# Designing a minibinder for a YugN-like family protein

The target is a YugN-like family protein.

Target sequence: MIFENTGLVGLQSDLLYLDESAEKAGFIRWQWEYYRATYDCKIEDSAGGGDYFLRVNTRAVEGKLEKPDAVLAIEAVYLGKATFPHGLEYESSVPQTVLNTAGERILELKRLLEA

Starting binder sequence: MRKLFEAELKDGSGTSVTVLEVFGKLVIVNRNEEEDDSQPAVFKDAEEAFDTYREYLDDENFERFKRAIEEFLAQ

Predicted complex (target, then binder):
Amino acid sequence: MIFENTGLVGLQSDLLYLDESAEKAGFIRWQWEYYRATYDCKIEDSAGGGDYFLRVNTRAVEGKLEKPDAVLAIEAVYLGKATFPHGLEYESSVPQTVLNTAGERILELKRLLEA
Amino acid sequence: MRKLFEAELKDGSGTSVTVLEVFGKLVIVNRNEEEDDSQPAVFKDAEEAFDTYREYLDDENFERFKRAIEEFLAQ
């Protein structure tokens, strides 16, 4: 699912601060390009419904991701179901417990980025 | 960021597993570039990663996967 109206889209941070903030909120960064990075936070459904990832996509608005002072902007927030070893699936309904946890992670990341 | 290992999975899906170093941390990601489709893999330890990927990699690629992770962890 796409998370809209999270308050995250459009926030900007330098790469170093974003990485530190995202790590504190439970995210892992990875990238395939010089100008885009993905931050994923694993959320387990303890009721046996599988694993989910809260995905925050970013784009460099200044510099390149190889530099700690590159400036990234958050472009989108998704919540997808893991289909290991393949990618995320966005069509299934998301359990309320997973939605609640995703909301907590979004709020923590937002708090850290606005501090 | 540094790529330590990459190989196509043996299931014919077009998905590859990549082992990355990102700011001193080991990150494992499955990705299909044609589908723009990806998933990070999170494990409690290296043994869990090995047990998981044994069925998705042929013997040669599995040994390379294992070696890349073991070498990183030994640094």

Structures and outcomes here are computed rather than measured, with each effect judged by comparing predicted interfaces.

## The third and fourth strands and nearby loops

Problem: What does S38G, in the binder's fourth strand, do?

Solution: Predicted affinity is about unchanged, and the starting design remains the incumbent, the best so far. Glycine keeps a backbone hydrogen bond to target Arg55 but loses serine's side-chain bond to it, the packing against target Trp30 and a backbone bond to target Leu88. Gains elsewhere, including a salt bridge from binder Asp36 to target Arg36, may compensate.

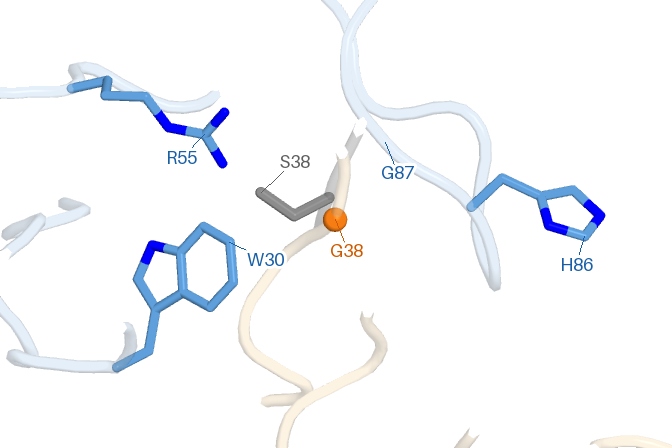
S38G, with the old side chain in gray, the new residue in orange, and target Trp30, Arg55, His86 and Gly87 in blue. In every panel, a dashed line is a polar contact in that particular model; the discussion ignores those that don't recur across predictions.

Problem: How do L9E in a loop, K25R in the third strand and Y56F in the first helix fare together?

Solution: The variant is a far poorer predicted binder, with no reliable placement on the target. In the incumbent, Leu9 rests on target Pro85, Tyr56 on target Phe84 and Pro85, and Lys25 forms a salt bridge with target Glu23. A charge beside the nonpolar proline may be costly, but no single mutation can be blamed.

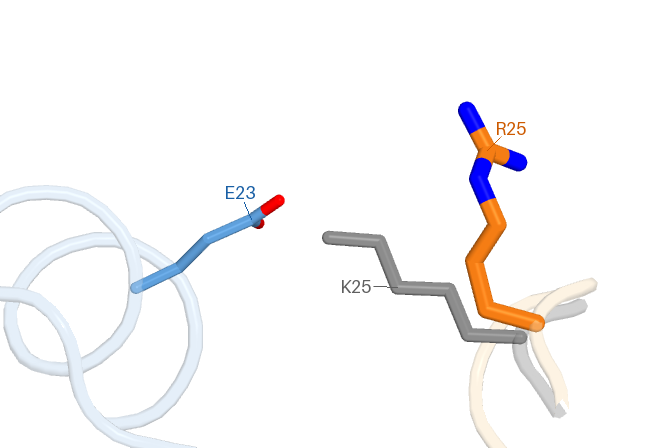
K25R beside target Glu23, with the variant laid onto the earlier design's pose.

Problem: What follows from F23N, in the loop before the third strand?

Solution: It is expected to enhance affinity and is carried forward. Binder Phe23 lay against target Leu15 and Asp19, whereas asparagine hydrogen-bonds to Asp19. An amide plausibly suits that carboxylate better than an aromatic ring does. Binder Val22 also gains packing against target Arg29, and binder Met1 a backbone hydrogen bond to target Glu66.

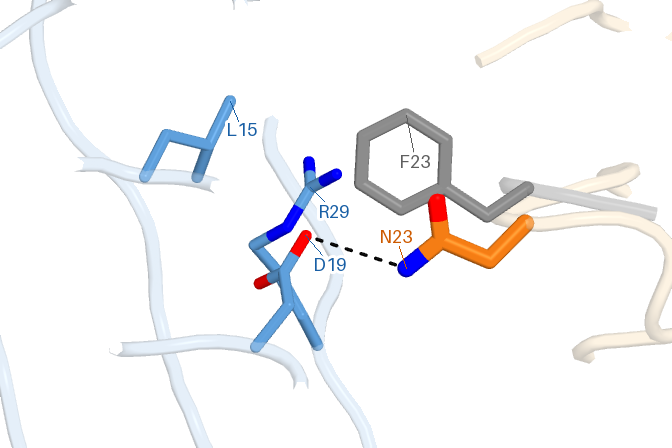
F23N with target Leu15, Asp19 and Arg29.

Problem: What if the third strand takes K25F, V29L and R31F?

Solution: The combination greatly underperforms in silico, and its bound position is uncertain. Phenylalanine cannot keep binder Lys25's salt bridge to target Glu23. The other mutations reshape side chains that fitted against target tryptophans, Val29 against Trp30 and Trp32, and Arg31 against Trp32. Lost charge pairing or crowding could be responsible.

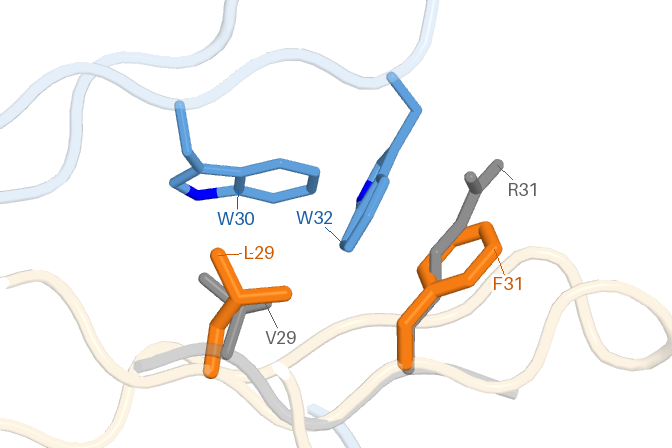
V29L and R31F beside target Trp30 and Trp32.

Problem: Back in the fourth strand, how does S38A compare?

Solution: It performs about the same in silico and is not kept. Alanine retains the packing against target Trp30 and the backbone bond to target Arg55, while the hydroxyl's bond to Arg55 and the backbone bond to target Leu88 disappear. Together with the glycine trial, this suggests that the hydroxyl is dispensable.

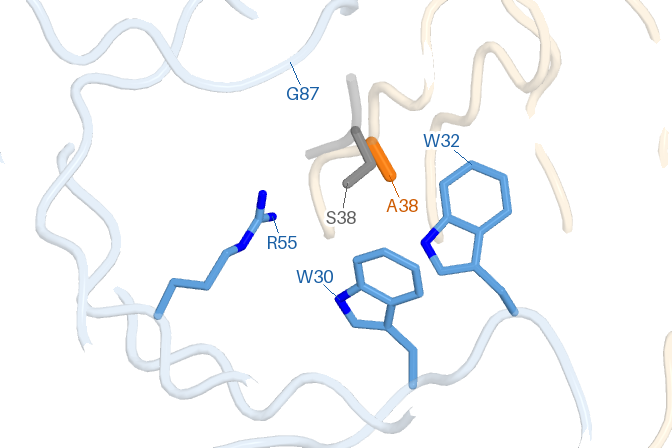
S38A among target Trp30, Trp32, Arg55 and Gly87.

## Around target Phe84 and Pro85

Problem: What comes of combining the loop mutations L9N and V42A with T52I in the first helix?

Solution: They are predicted to destabilize the complex severely, leaving no dependable pose. Binder Leu9, Val42 and Thr52 packed against target Pro85, Lys42 and Phe84, respectively. Making the first polar and the second smaller may weaken that packing, though the three effects cannot be separated.

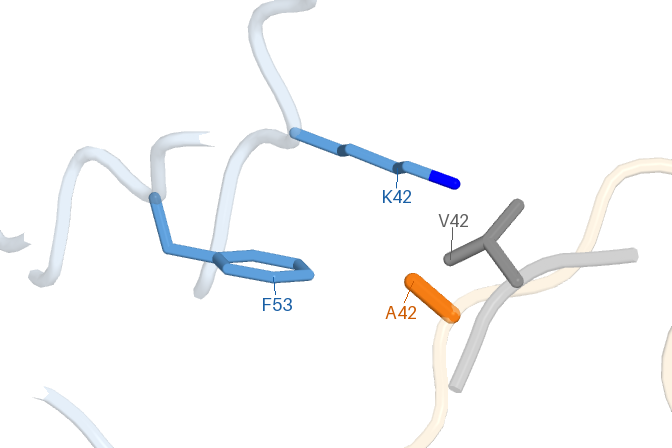
V42A near target Lys42 and Phe53.

Problem: How does the fourth strand respond to Q39W?

Solution: This mutation is expected to reduce affinity sharply. Binder Gln39 nestles among target Ala82, Phe84, His86, Gly87 and Leu88, hydrogen-bonding to the backbone of His86 and Gly87. With tryptophan, no convincing complex emerges. Its large, rigid ring probably cannot fit where a slender, flexible chain does.

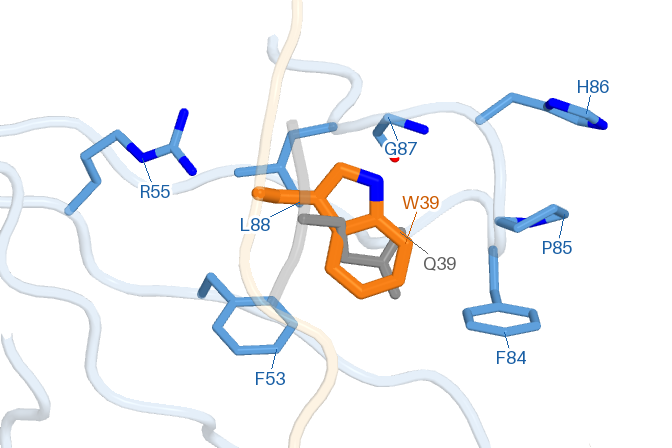
Q39W with target Phe53, Arg55 and the stretch from Phe84 to Leu88.

## Around target Trp32 and Arg29

Problem: What is the effect of T18W, in the second strand?

Solution: Modelled affinity holds about level, so threonine stays. Both side chains lie against target Trp32, and the larger ring finds no additional partner. Elsewhere, binder Gln39 trades its bond to the backbone of target His86 for bonds to Thr83 and Phe84. Position 18 seems to accept bulk without profiting from it.

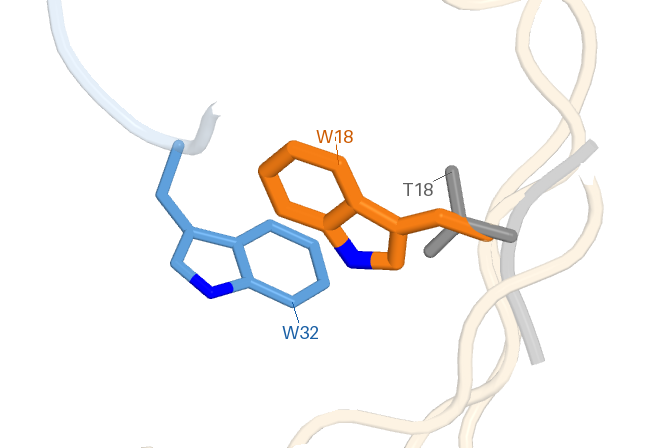
T18W next to target Trp32.

Problem: What about M1R, at the binder's amino terminus?

Solution: The result is a much poorer predicted binder that cannot be placed with confidence. Binder Met1 packs against target Gln31 and bonds through its backbone to target Glu66. Arginine could in principle make the same backbone bond, so the trouble probably lies in replacing a nonpolar side chain with a longer, charged one.

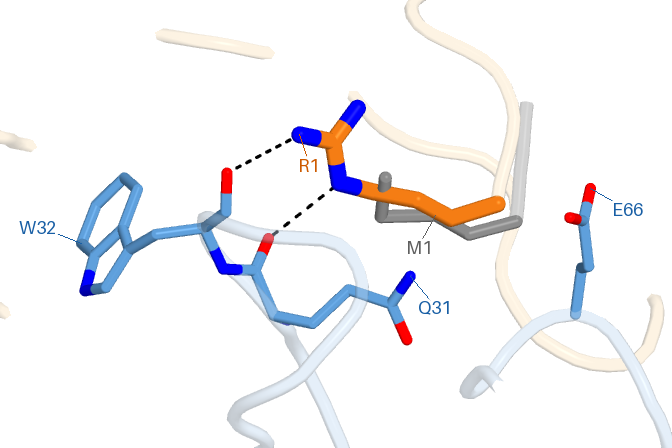
M1R with target Gln31, Trp32 and Glu66.

Problem: Where does the loop mutation N23S leave the design?

Solution: It underperforms the incumbent in silico. Serine hydrogen-bonds to target Arg29 instead of Asp19, and binder Val22 loses its packing against Arg29. Polarity alone appears insufficient here, and asparagine's longer reach may be what lets it meet the aspartate.

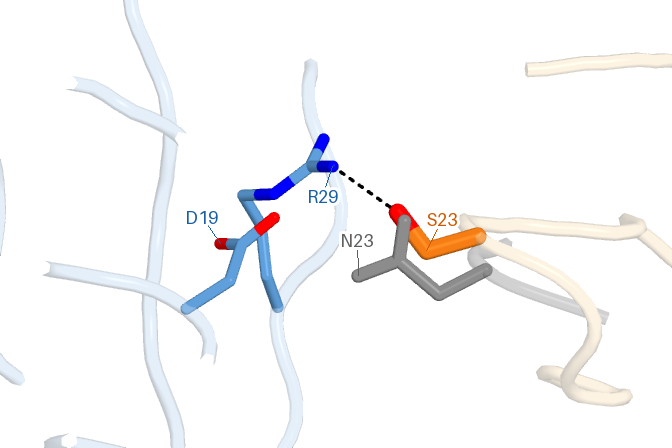
N23S with target Asp19 and Arg29.

## The fourth strand and its surroundings

Problem: How do V29A in the third strand, Q39T in the fourth and A41K in the following loop act together?

Solution: They are expected to reduce affinity greatly, and no trustworthy pose remains. Alanine offers less surface than binder Val29 to target Trp30 and Trp32. Threonine may be too short to reach the target backbone as Gln39 does, and lysine adds charge where binder Ala41 only grazed target Phe84. Any of these could contribute.

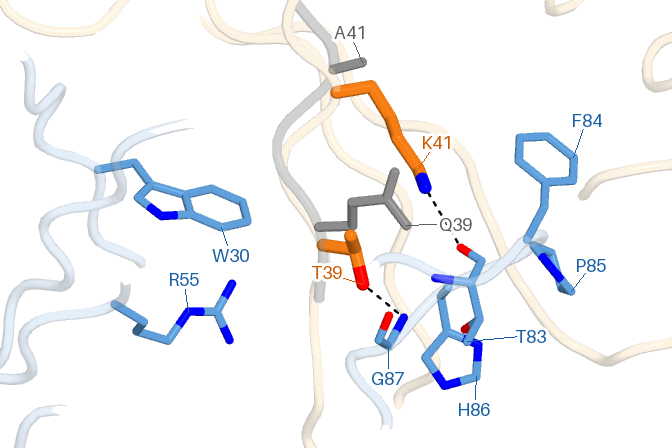
Q39T and A41K with target Trp30, Arg55 and Thr83 through Gly87.

Problem: What happens with the loop mutations L9P and N23D plus P40V in the fourth strand?

Solution: The set is predicted to destabilize the complex heavily, leaving the new contacts unknown. Binder Leu9 sat against target Pro85, and binder Pro40 against target Ile28, Asp40 and Phe53. Aspartate at position 23 would face target Asp19 with a like charge, and adding or removing proline alters backbone freedom. This trial isolates neither explanation.

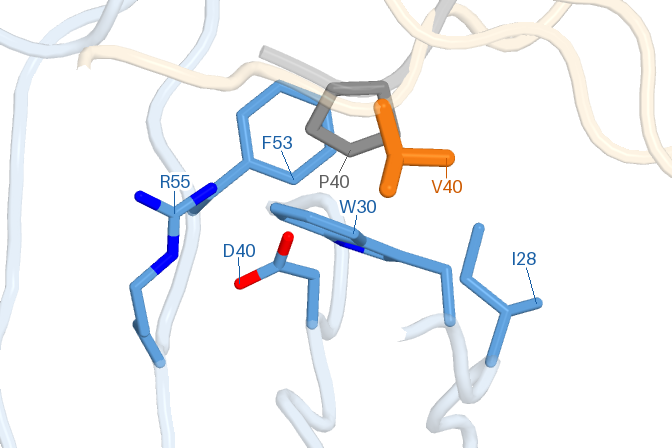
P40V laid onto the earlier design's pose, with target Ile28, Trp30, Asp40, Phe53 and Arg55.

Problem: What does F43Y do in the loop after the fourth strand?

Solution: It gives a poorer predicted binder. Binder Phe43 has no consistent target contact, and tyrosine merely brushes target Phe84. Although binder Pro40 gains contact with target Trp30, binder Thr15 and Ser38 lose hydrogen bonds to target His86 and Arg55, and binder Thr18 leaves target Trp32. The added hydroxyl may shift how the binder sits.

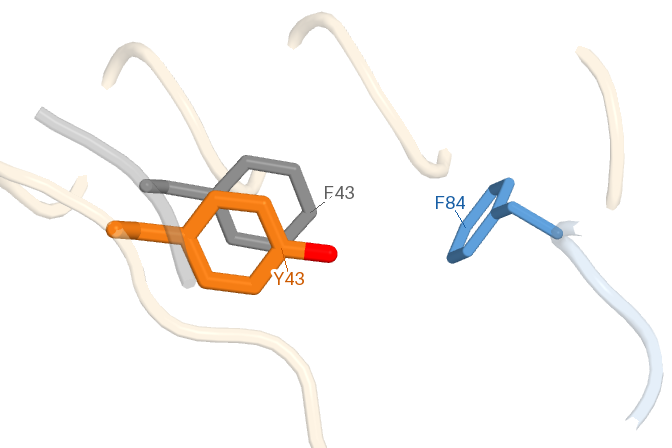
F43Y near target Phe84.

Problem: How does L20I, in the second strand, fare?

Solution: Expected affinity is essentially the same, and leucine is retained. Either isomer makes only glancing contact with target Trp30, so moving the side chain's branch point probably changes little at the interface.

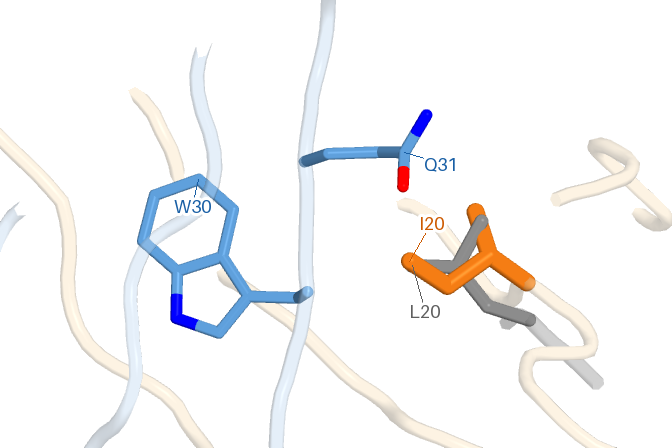
L20I beside target Trp30 and Gln31.

Problem: What is the outcome of P40L, in the fourth strand?

Solution: It is predicted to stabilize the complex and joins F23N in the incumbent. Leucine touches the same target residues as proline: Ile28, Asp40 and Phe53. Nearby, binder Asp37 gains hydrogen bonds to the backbone of target Gly87 and Leu88. Leucine may fill this largely hydrophobic patch better, or removing proline's ring may let the strand settle. The earlier valine came with other mutations, so it cannot decide the matter.

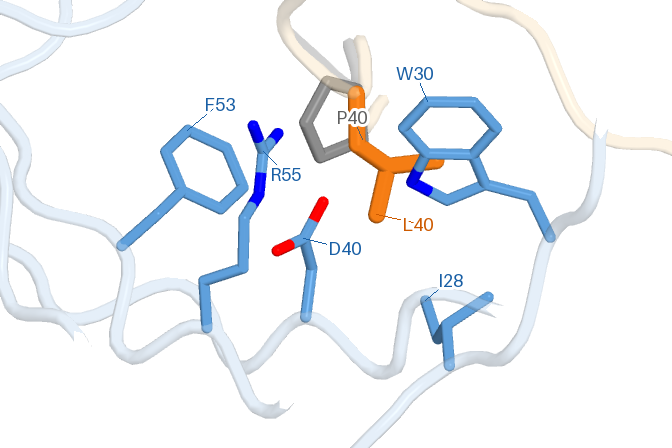
P40L among target Ile28, Trp30, Asp40, Phe53 and Arg55.

Problem: What do D37N, Q39M and V42L do along this strand and the next loop?

Solution: Together they outperform the incumbent in silico, and all are carried forward. Binder Asn37 still packs against target Gly87 and bonds to the backbone of Leu88, but loses the bond to Gly87. Binder Met39 gives up glutamine's bond to target His86 and its contacts with Phe53 and Ala82, lying instead against Pro85 as well as Phe84, Gly87 and Leu88.

Binder Leu42 keeps valine's contact with target Lys42 and also reaches target Ile28. Binder Phe43 now meets target Phe84, while binder Leu40 loses target Asp40. Better nonpolar packing may outweigh the lost hydrogen bonds, but the credit belongs to the group.

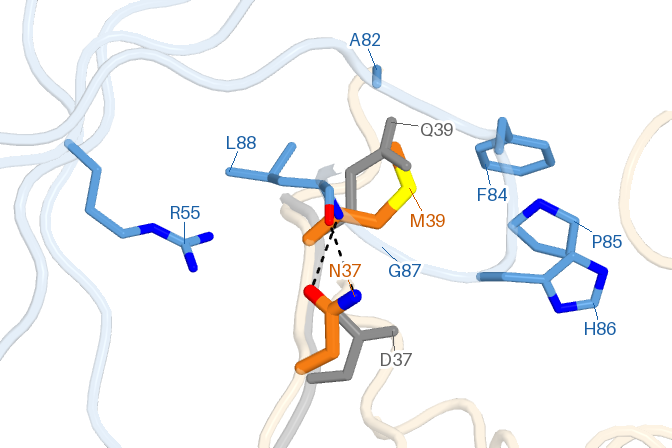
Q39M and D37N with target Arg55, Ala82 and Phe84 through Leu88.

## The first strand

Problem: What does the charge reversal E6R do?

Solution: Predicted binding is about equal, and the incumbent stands. Binder Glu6 only skims target Trp32, and arginine finds no lasting partner, which may be why charge matters little here. Binder Asp11 loses a hydrogen bond to target His86 without evident cost.

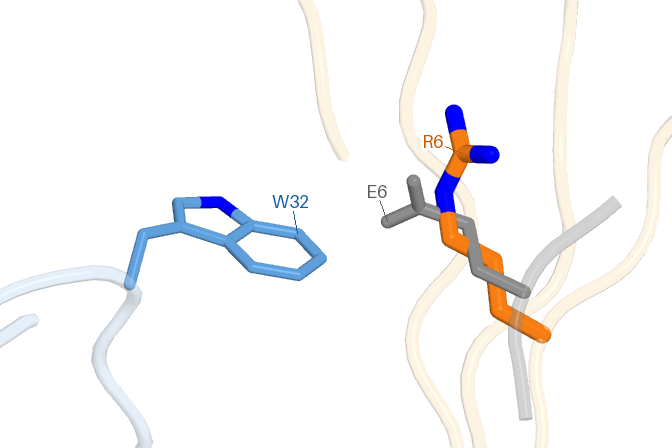
E6R near target Trp32.

## What the target wants from a binder

The best design overall carries F23N, D37N, Q39M, P40L and V42L. It is a far better predicted binder than the starting design, with a confidently modelled interface.

Final sequence: MRKLFEAELKDGSGTSVTVLEVNGKLVIVNRNEEEDNSMLALFKDAEEAFDTYREYLDDENFERFKRAIEEFLAQ

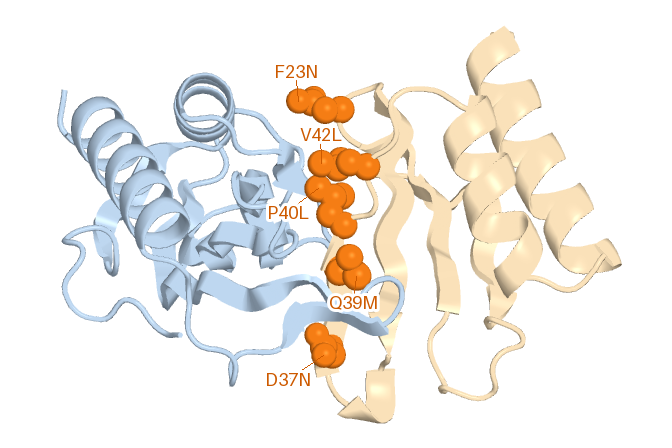
The final complex, with the target in pale blue, the binder in pale orange and side chains that differ from the start as orange spheres.

The predictions favor nonpolar packing along the binder's fourth strand and the loop after it. Leucine suits position 40, against target Ile28, Trp30 and Phe53. Position 39 appears to need a flexible, unbranched chain beside target Phe84 through Leu88, with methionine favored in the company of Asn37 and Leu42.

Two further patches carry the modelled interface. Binder Leu9, Asn30, Phe43, Thr52, Tyr53 and Tyr56 cover target Phe84 and Pro85, mostly with nonpolar or aromatic surface. Binder Met1, Thr18, Val29 and Arg31 gather around target Trp32. Elsewhere, binder Lys25 supplies a positive charge for target Glu23. At binder position 23, asparagine is favored over phenylalanine and serine, although its bond to target Asp19 is not among the final contacts.

The predictions argue against tryptophan at 39, arginine at 1 and tyrosine at 43. Every variant that replaces Leu9, Lys25 or Val29 also fares badly, though always with other mutations present. The substitutions tried at binder positions 6, 18, 20 and 38 make little predicted difference.